# Nanobody recognition of an HTH DNA binding protein

The target was an HTH DNA binding protein with this sequence: MATDVNPAGYIETVPVRPHTDQQSRDAAAEEMRAEMARRKVGMNELARRIGKDPKWVQNRANGRTSITVEDIPLLAAGLGMSPQDLGHALVNQLPVIEL

The starting nanobody, numbered sequentially along its chain, was: QVQLAETGGGLVQPGGARTLSCAASESIASIFLMGWYRQAPGKPRELVAEIWIGGATNYGDSLKGRFTISRDNAANTVNLQMNNLAPEDTALYYCNALSVHGLNQNTYWGQGTQVTVSS

Predicted complex (target, then binder):
């Protein structure tokens, strides 16, 4: 039983993590790289399309930084795909979460 | 809604040059992708040039480096410099824009401007 009480006024969640955050980042990053490869869009070109530093793209494509929900419309547009298609592709690769 | 207005078309002699301008009703700094397409009679519409919000450019295969796309943020226009024009460049030229708002991607087109290269 996990109890998450914060008497200082904010509700804090207690995450249940049956796998590491790195596993999830790696899975999403692998799919991002696959979509880039299918479209022959390299990391530098994607960065130039979407107006981001090349490191911003590299960190997401290599799993050092999470691909956030807010990143998906930008990445999808830069790859010439719908955000729904990119979102489905990324989520489909995530590990099963055990509670 | 993005409204686009093309200017700069007209009659030009072979070997001549012309600049097309596309004015946008919203800031071009916020528009994800803008570009120029053309359609000659009896042919499909084809990409001429495009410029992404981050500055990347792409050109149609057949242009041989004769055309240059650029943004003029002060004028709020996307411009197409066309050099060494040939009769094969005769077409109706359209500006287009792709906006991205959350999950929505919307494409907008101008009415087009005619470029005619006389023989």
């Amino acid at each position: 039983m996990a109890t998450d009480v914060n008497p200082a006024g904010y509700i804090e969640t207690v995450p249940v993590r049956p796998h590491t955050d790195q596993q999830s980042r790696d899975a999403a990053a692998e799919e991002m790289r696959a979509e880039m490869a299918r479209r022959k869009v390299g990391m530098n070109e994607l960065a130039r399309r979407i107006g981001k530093d090349p490191k911003w793209v590299q960190n997401r494509a290599n799993g050092r930084t999470s691909i956030t929900v807010e990143d998906i419309p930008l990445l999808a547009a830069g790859l010439g795909m719908s955000p729904q298609d990119l979102g489905h592709a990324l989520v489909n690769q995530l590990p099963v979460i055990e509670l | 809604q993005v409204q686009l207005a093309e200017t700069g078309g007209g009659l030009v002699q072979p070997g001549g040059a012309r600049t097309l301008s596309c004015a946008a009703s919203e800031s071009i700094a916020s528009i994800f992708l803008m570009g120029w397409y053309r359609q000659a009679p009896g042919k499909p519409r084809e990409l001429v040039a495009e410029i992404w919000i981050g500055g990347a450019t792409n050109y149609g295969d057949s242009l041989k480096g004769r055309f240059t796309i650029s943004r003029d943020n002060a004028a709020n226009t996307v411009n197409l410099q066309m050099n060494n024009l040939a009769p094969e460049d005769t077409a109706l030229y359209y500006c287009n824009a792709l906006s991205v708002h959350g999950l929505n991607q919307n494409t907008y087109w101008g009415q087009g401007t005619q470029v005619t290269v006389s023989s």

All structures and binding effects described here were inferred by computation, and none was observed in an experiment.

## CDR1 and the surface around target I50

Trial 1 made three swaps in the binder, F32->Y, G55->V and L103->F, and the result was a large predicted loss. In the starting design, F32 lay against target I50, L74, A77 and G78, G55 formed a backbone hydrogen bond with target R48, and L103 rested on target P83. The variant could not be placed reliably on the target, so its contacts were unknown. A tyrosine hydroxyl may have suited the nonpolar patch poorly, or valine may have strained a backbone shape open to glycine. The starting design remained the parent, the design on which the next swaps were made.

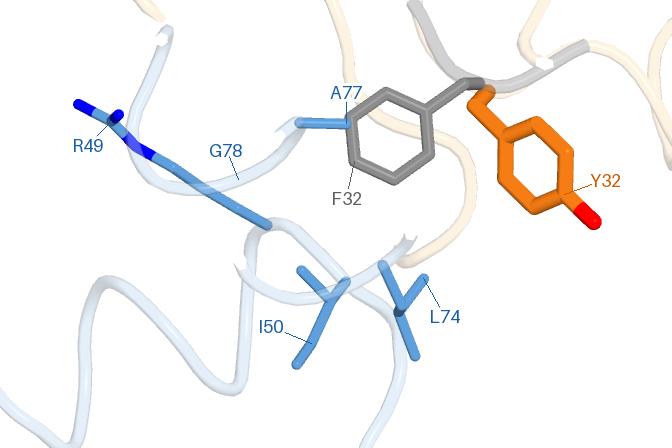
F32->Y is overlaid on the parent's pose near target R49, I50, L74, A77 and G78, with the old side chain gray, the new one orange and target residues blue. These views use one predicted model apiece and draw its polar contacts as dashes; the description keeps to bonds found in a majority of the models.

Trial 2 paired F32->Y with G102->T, and predicted affinity decreased sharply. Binder G102, in CDR3, had only grazed target P73, and the variant had no dependable binding geometry. Tyrosine was common to both trials, which cast suspicion on it, although each had also replaced a loop glycine.

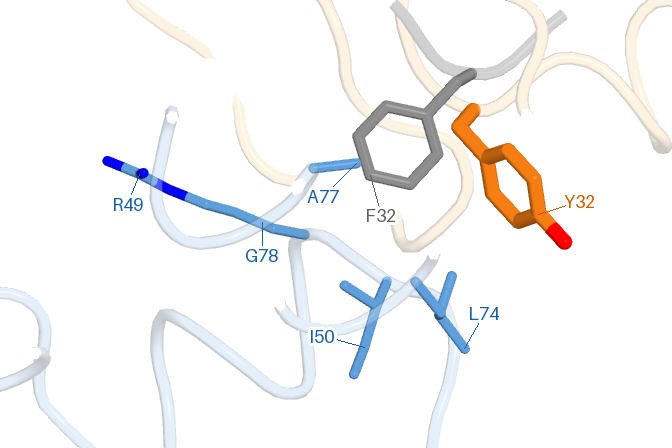
F32->Y is shown beside target R49, I50, L74, A77 and G78.

In trial 3, A56->E and L103->I gave a design far inferior by the score. Binder A56 had nestled against target R48 and R49 while bonding to the backbone of R48. Glutamate might seem a natural partner for two arginines, but no convincing complex emerged. Close approach of the main chains may have mattered more than complementary charge, though the swap beside target P83 could also have contributed.

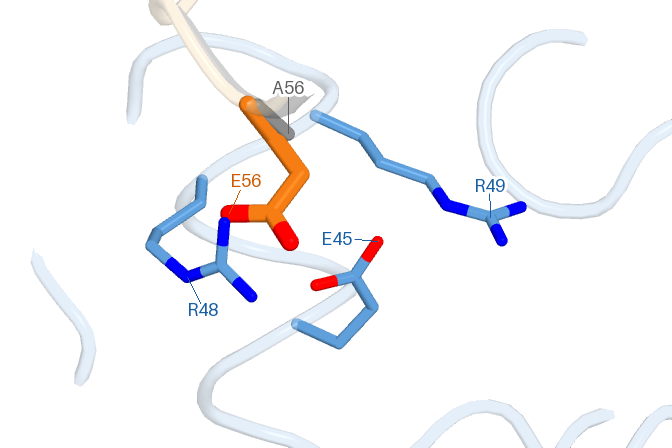
A56->E is overlaid on the parent's pose near target E45, R48 and R49.

Trial 4 combined F32->L with G54->Y and was predicted to diminish binding greatly. Binder G54 had shared a main-chain hydrogen bond with target R49, whereas the variant's placement was uncertain. Leucine preserved the nonpolar character of position 32, so a bulky ring in the closely fitted CDR2 turn was a plausible cause, but neither swap was tested alone.

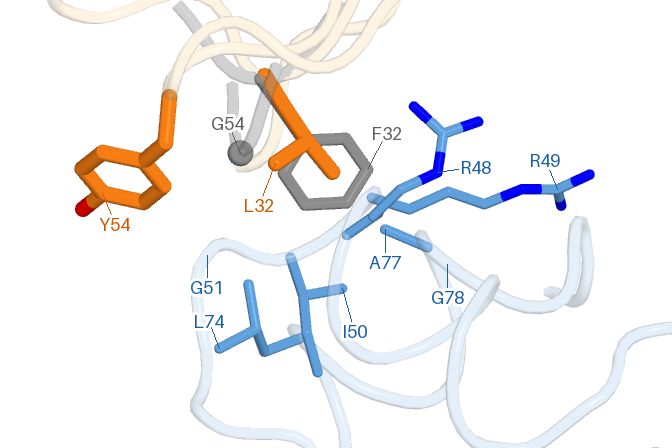
F32->L and G54->Y appear with target R48, R49, I50, G51, L74, A77 and G78.

Trial 5 introduced F32->I, L103->I and N106->E, for a predicted gain. Of the phenylalanine's former partners, I32 kept only target I50, while binder W52 gained contact with target A77. I103 merely brushed target P83, and position 106 had no lasting contact before or after. The swapped residues thus touched the target less, and their contacts did not explain the gain. Perhaps the smaller side chain at 32 let the tryptophan settle closer. All three swaps passed into the new parent.

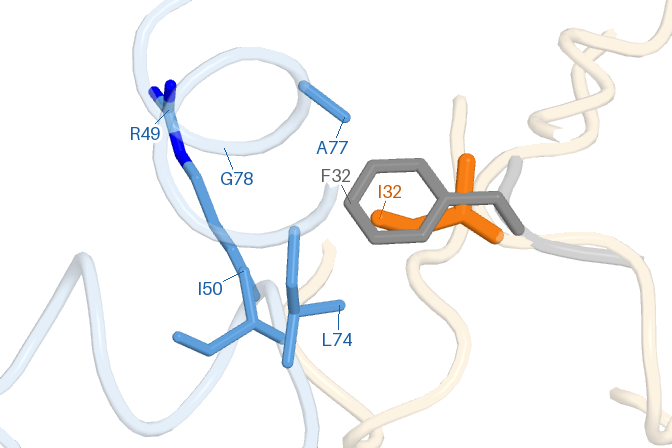
F32->I is shown among target R49, I50, L74, A77 and G78.

For I32->R with A56->I, in trial 6, the predicted effect was strongly negative. Binder I32 had leaned on target I50, and A56 on target R48 and R49, but no trustworthy arrangement was found for their replacements. Burying arginine's charge on a nonpolar surface would be costly, and a branched residue at 56 could have crowded the backbone hydrogen bond.

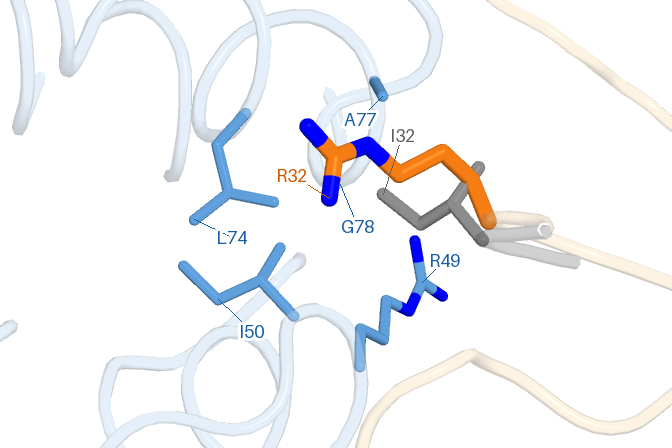
I32->R is overlaid on the parent's pose beside target R49, I50, L74, A77 and G78.

## CDR2 at target R48 and R49, and CDR3 near A77

Trial 7 brought together G55->V, A56->P and G102->P, and predicted affinity decreased steeply. Binder G55 and A56 had both bonded to the main chain of target R48, while G102 lay at the edge of target P73. The variant had no well-defined position on the target. Proline lacks an amide hydrogen and restricts the backbone, as valine does to a lesser degree, so the loops may have lost their fitting shapes.

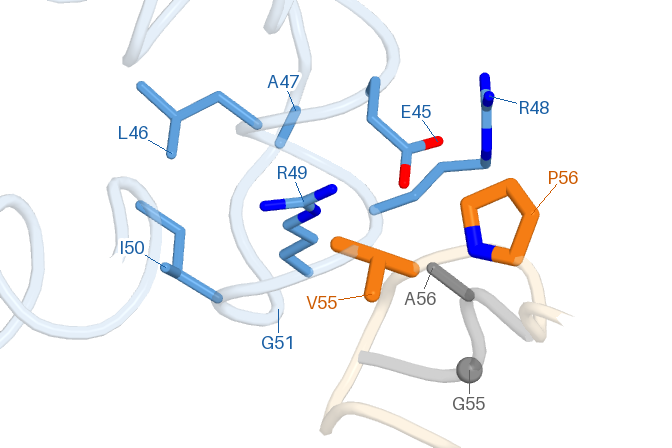
A56->P and G55->V are overlaid on the parent's pose along target residues E45 through G51.

Trial 8, with W52->G and G102->L, produced a large predicted loss. The indole of binder W52 had spanned target R49, A77 and G78, and the variant yielded no reliable contacts to compare. Glycine could offer nothing like that broad surface, a likely reason for the loss, although leucine near target P73 may have added to it.

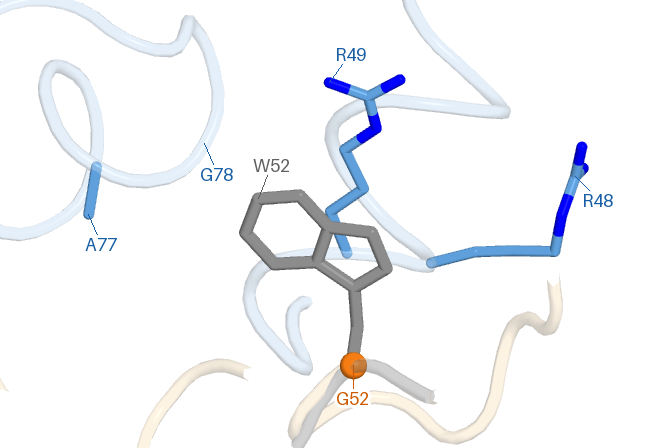
W52->G is overlaid on the parent's pose with target R48, R49, A77 and G78.

The swaps of trial 9 were A56->N and Q105->H, and the design was far inferior by the score. In this parent, Q105 lay against target A77 and P83, and A56 still held its place at target R48 and R49. With no credible model of the new complex, this trial alone could not show which swap was responsible.

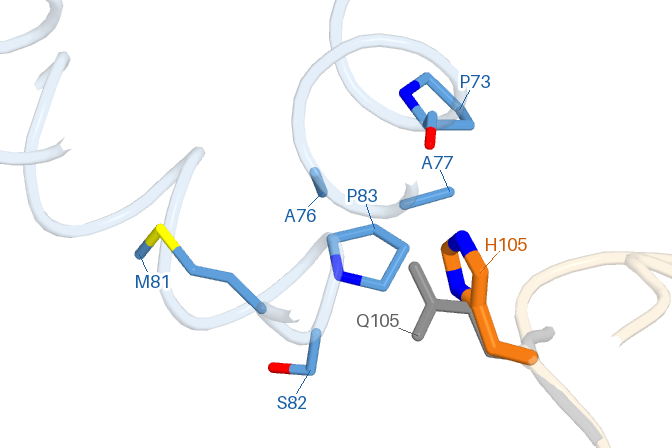
Q105->H is overlaid on the parent's pose near target P73, A76, A77, M81, S82 and P83.

Trial 10 joined Q105->H to L33->N and was predicted to boost binding. H105 retained the glutamine's contacts with target A77 and P83, reached target A76, and formed a hydrogen bond to the backbone of target P73. Binder N104 also gained a hydrogen bond to target Q84, while position 33 made no persistent contact in either form. Histidine appeared to suit this site because its flat ring could cover small nonpolar residues while a ring nitrogen served a backbone carbonyl. An indirect contribution from N33 remained possible, but A56->N now looked the likelier liability in trial 9. The new parent carried both N33 and H105.

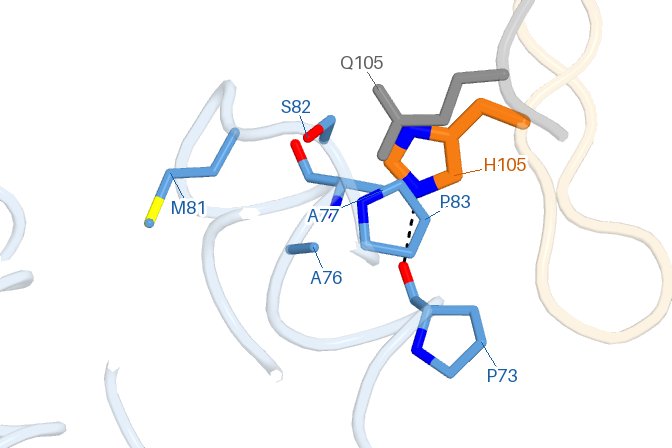
Q105->H is shown with target P73, A76, A77, M81, S82 and P83.

In trial 11, G54->R and G55->N had a strongly negative predicted effect. Both binder glycines had bonded to the backbone of target R48 in this parent, and the variant could not be positioned with any certainty. Although such bonds involve no side chain, they depend on the shape of the turn, which here may have required glycine's small size or flexibility.

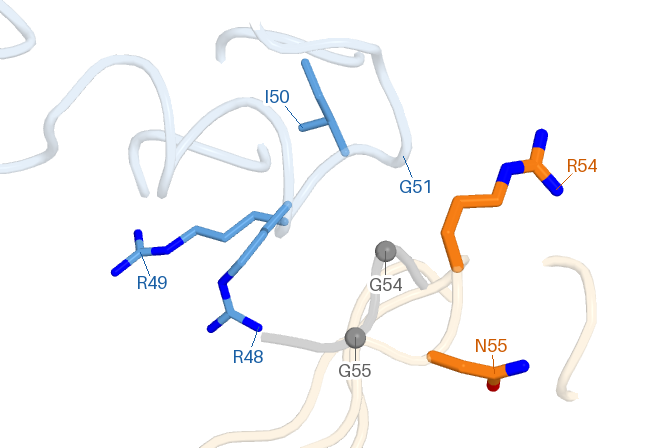
G54->R and G55->N appear beside target R48, R49, I50 and G51.

## The loop margins and the patch around target P73 and P83

Trial 12 tested I31->F with H101->G, and predicted affinity decreased. Neither binder position engaged the target consistently before or after, and binder I32 even gained contact with target A77. The contacts did not account for the loss, which may have arisen from altered loop shape or mobility.

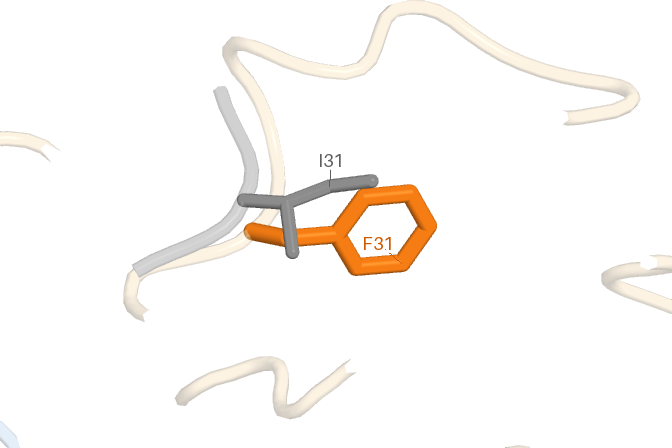
I31->F is shown with no target residue near enough to be drawn.

With I103->F and N104->S, the design of trial 13 was superior by the score. Where I103 had only skimmed target P73 and P83, F103 lay against both and extended to target V69 and I72. S104 gave up the hydrogen bond to target Q84 and lightly touched target P83, and binder I32 picked up target A77. The aromatic ring's wider coverage of a hydrophobic patch probably outweighed the lost bond, though the swaps were not separated. Phenylalanine at 103 had also appeared in trial 1, where its companion swaps may have masked any benefit. This variant became the parent.

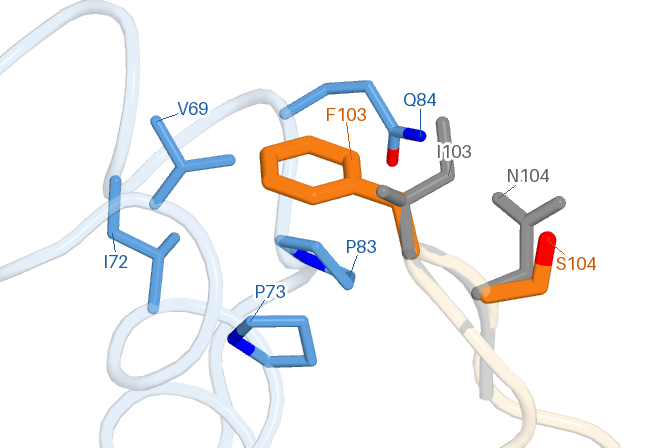
I103->F and N104->S are shown with target V69, I72, P73, P83 and Q84.

Trial 14 made the swaps F103->G and H105->D, at a large predicted loss. The two binder rings had together covered target V69, I72, P73, A76, A77 and P83, and without them no reliable complex was modelled. Glycine presumably left the patch uncovered, while aspartate brought a charge to nonpolar surroundings and could not donate a hydrogen bond to the carbonyl of target P73.

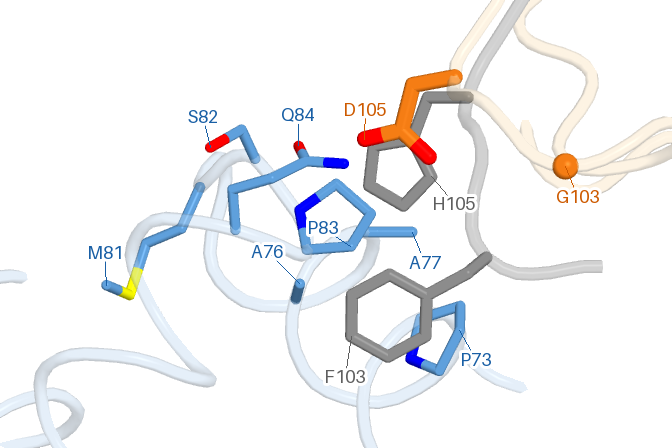
H105->D and F103->G are overlaid on the parent's pose near target P73, A76, A77 and M81 through Q84.

## The flanks of CDR2 and CDR3

A56->L and S104->D, in trial 15, were predicted to diminish binding greatly. L56 touched target E45 and R48, but lacked the alanine's contact with target R49 and its backbone bond to R48. Neighbouring binder G55 lost its bond to target R48 as well. Position 104 merely traded a glancing contact with target P83 for one with Q84. The larger residue at 56 seemed to have pried the turn away, a reading consistent with the losses that accompanied glutamate, isoleucine, proline and asparagine there.

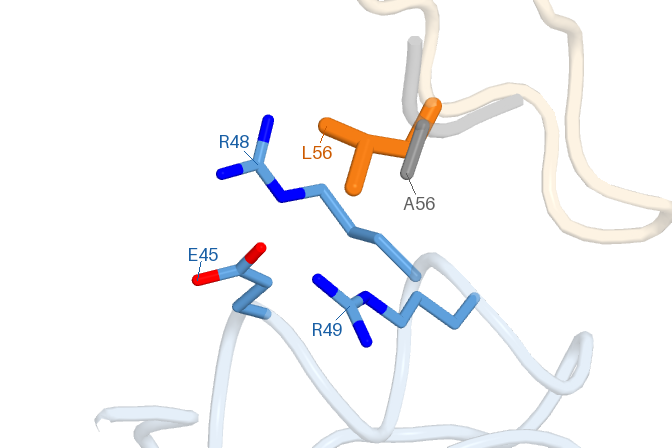
A56->L is shown beside target E45, R48 and R49.

Trial 16 combined I53->V and G102->H, and the predicted effect was negative. V53 rested on target I50 as isoleucine had, and H102, like glycine, only grazed target P73. These unchanged contacts offered no explanation, though valine's smaller nonpolar surface or reduced flexibility in CDR3 could have played a part.

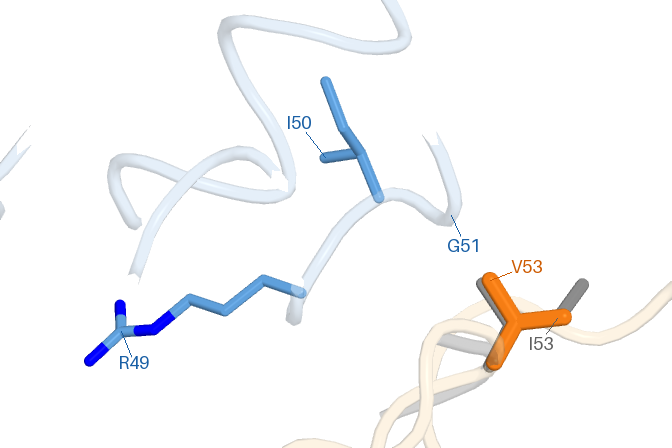
I53->V appears with target R49, I50 and G51.

In trial 17, G102->N, S104->L and H105->F left the design far inferior by the score. Binder positions 102 and 104 lost their faint contacts with the target. F105 stayed against target A77 and P83 but had neither the contact with A76 nor the hydrogen bond to P73. This suggested that histidine's polar nitrogen mattered along with its ring, although the other swaps may have shared the cost.

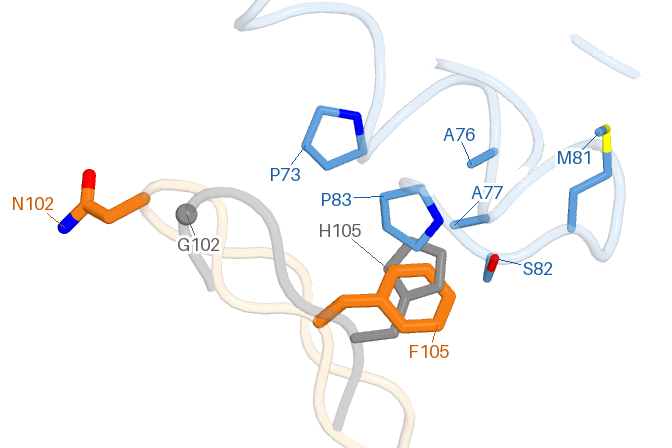
H105->F and G102->N are shown near target P73, A76, A77, M81, S82 and P83.

Trial 18 introduced W52->F, I53->V and T57->D, giving a predicted loss. F52 kept target R49 but no longer reached A77 or G78, V53 remained on target I50, and D57 lost the threonine's light touch on target R48. The smaller ring was probably too short to bridge the two target helices, and the added acid found no stable arginine partner.

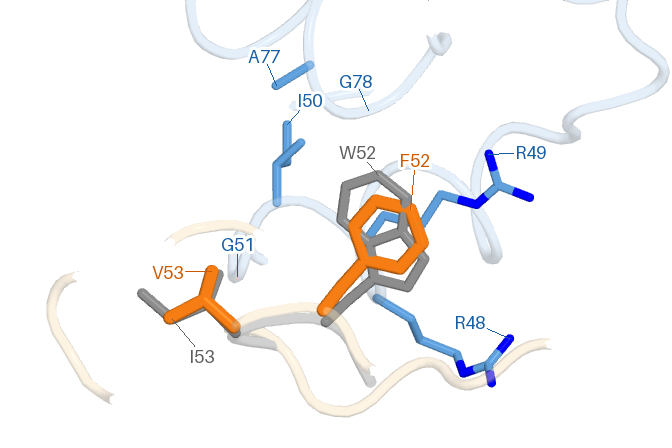
W52->F and I53->V appear with target R48, R49, I50, G51, A77 and G78.

## The interface as a whole

The best design was that of trial 13, far superior to the start by the score and with a confidently modelled interface. Its net swaps were F32->I, L33->N, L103->F, N104->S, Q105->H and N106->E.

Its sequence was: QVQLAETGGGLVQPGGARTLSCAASESIASIINMGWYRQAPGKPRELVAEIWIGGATNYGDSLKGRFTISRDNAANTVNLQMNNLAPEDTALYYCNALSVHGFSHETYWGQGTQVTVSS

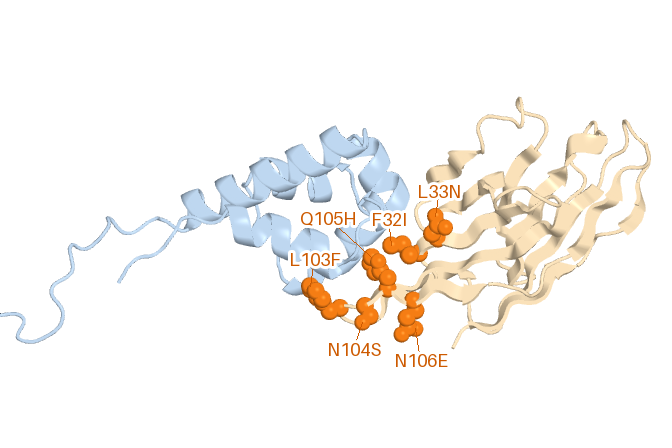
The whole final complex is shown with the target pale blue, the binder pale orange and side chains that differ from the start as orange spheres.

The predictions favored a binder that combined a compact CDR2 turn with well-fitted nonpolar side chains. Binder G54, G55 and A56 carried the backbone hydrogen bonds to target R48 and R49 and appeared to need their small size. Beside them, the preferred residues were a broad tryptophan at 52, bridging target R49, A77 and G78, and isoleucines at 32 and 53 against target I50. In CDR3, V100 rested on target P73, and the favored rings were phenylalanine at 103, over target V69, I72, P73 and P83, and histidine at 105, which could both cover nonpolar surface and bond to the target backbone.

Because swaps always came in groups, the cautions about single positions remained inferences. The predictions disfavored larger residues at binder positions 54 to 56, tyrosine or arginine at 32, replacement of G102, smaller side chains at 52 and 53, glycine at 103, and aspartate or phenylalanine at 105. Acids placed near the target's arginines brought no predicted gain, and close backbone fit appeared to count for more there than charge.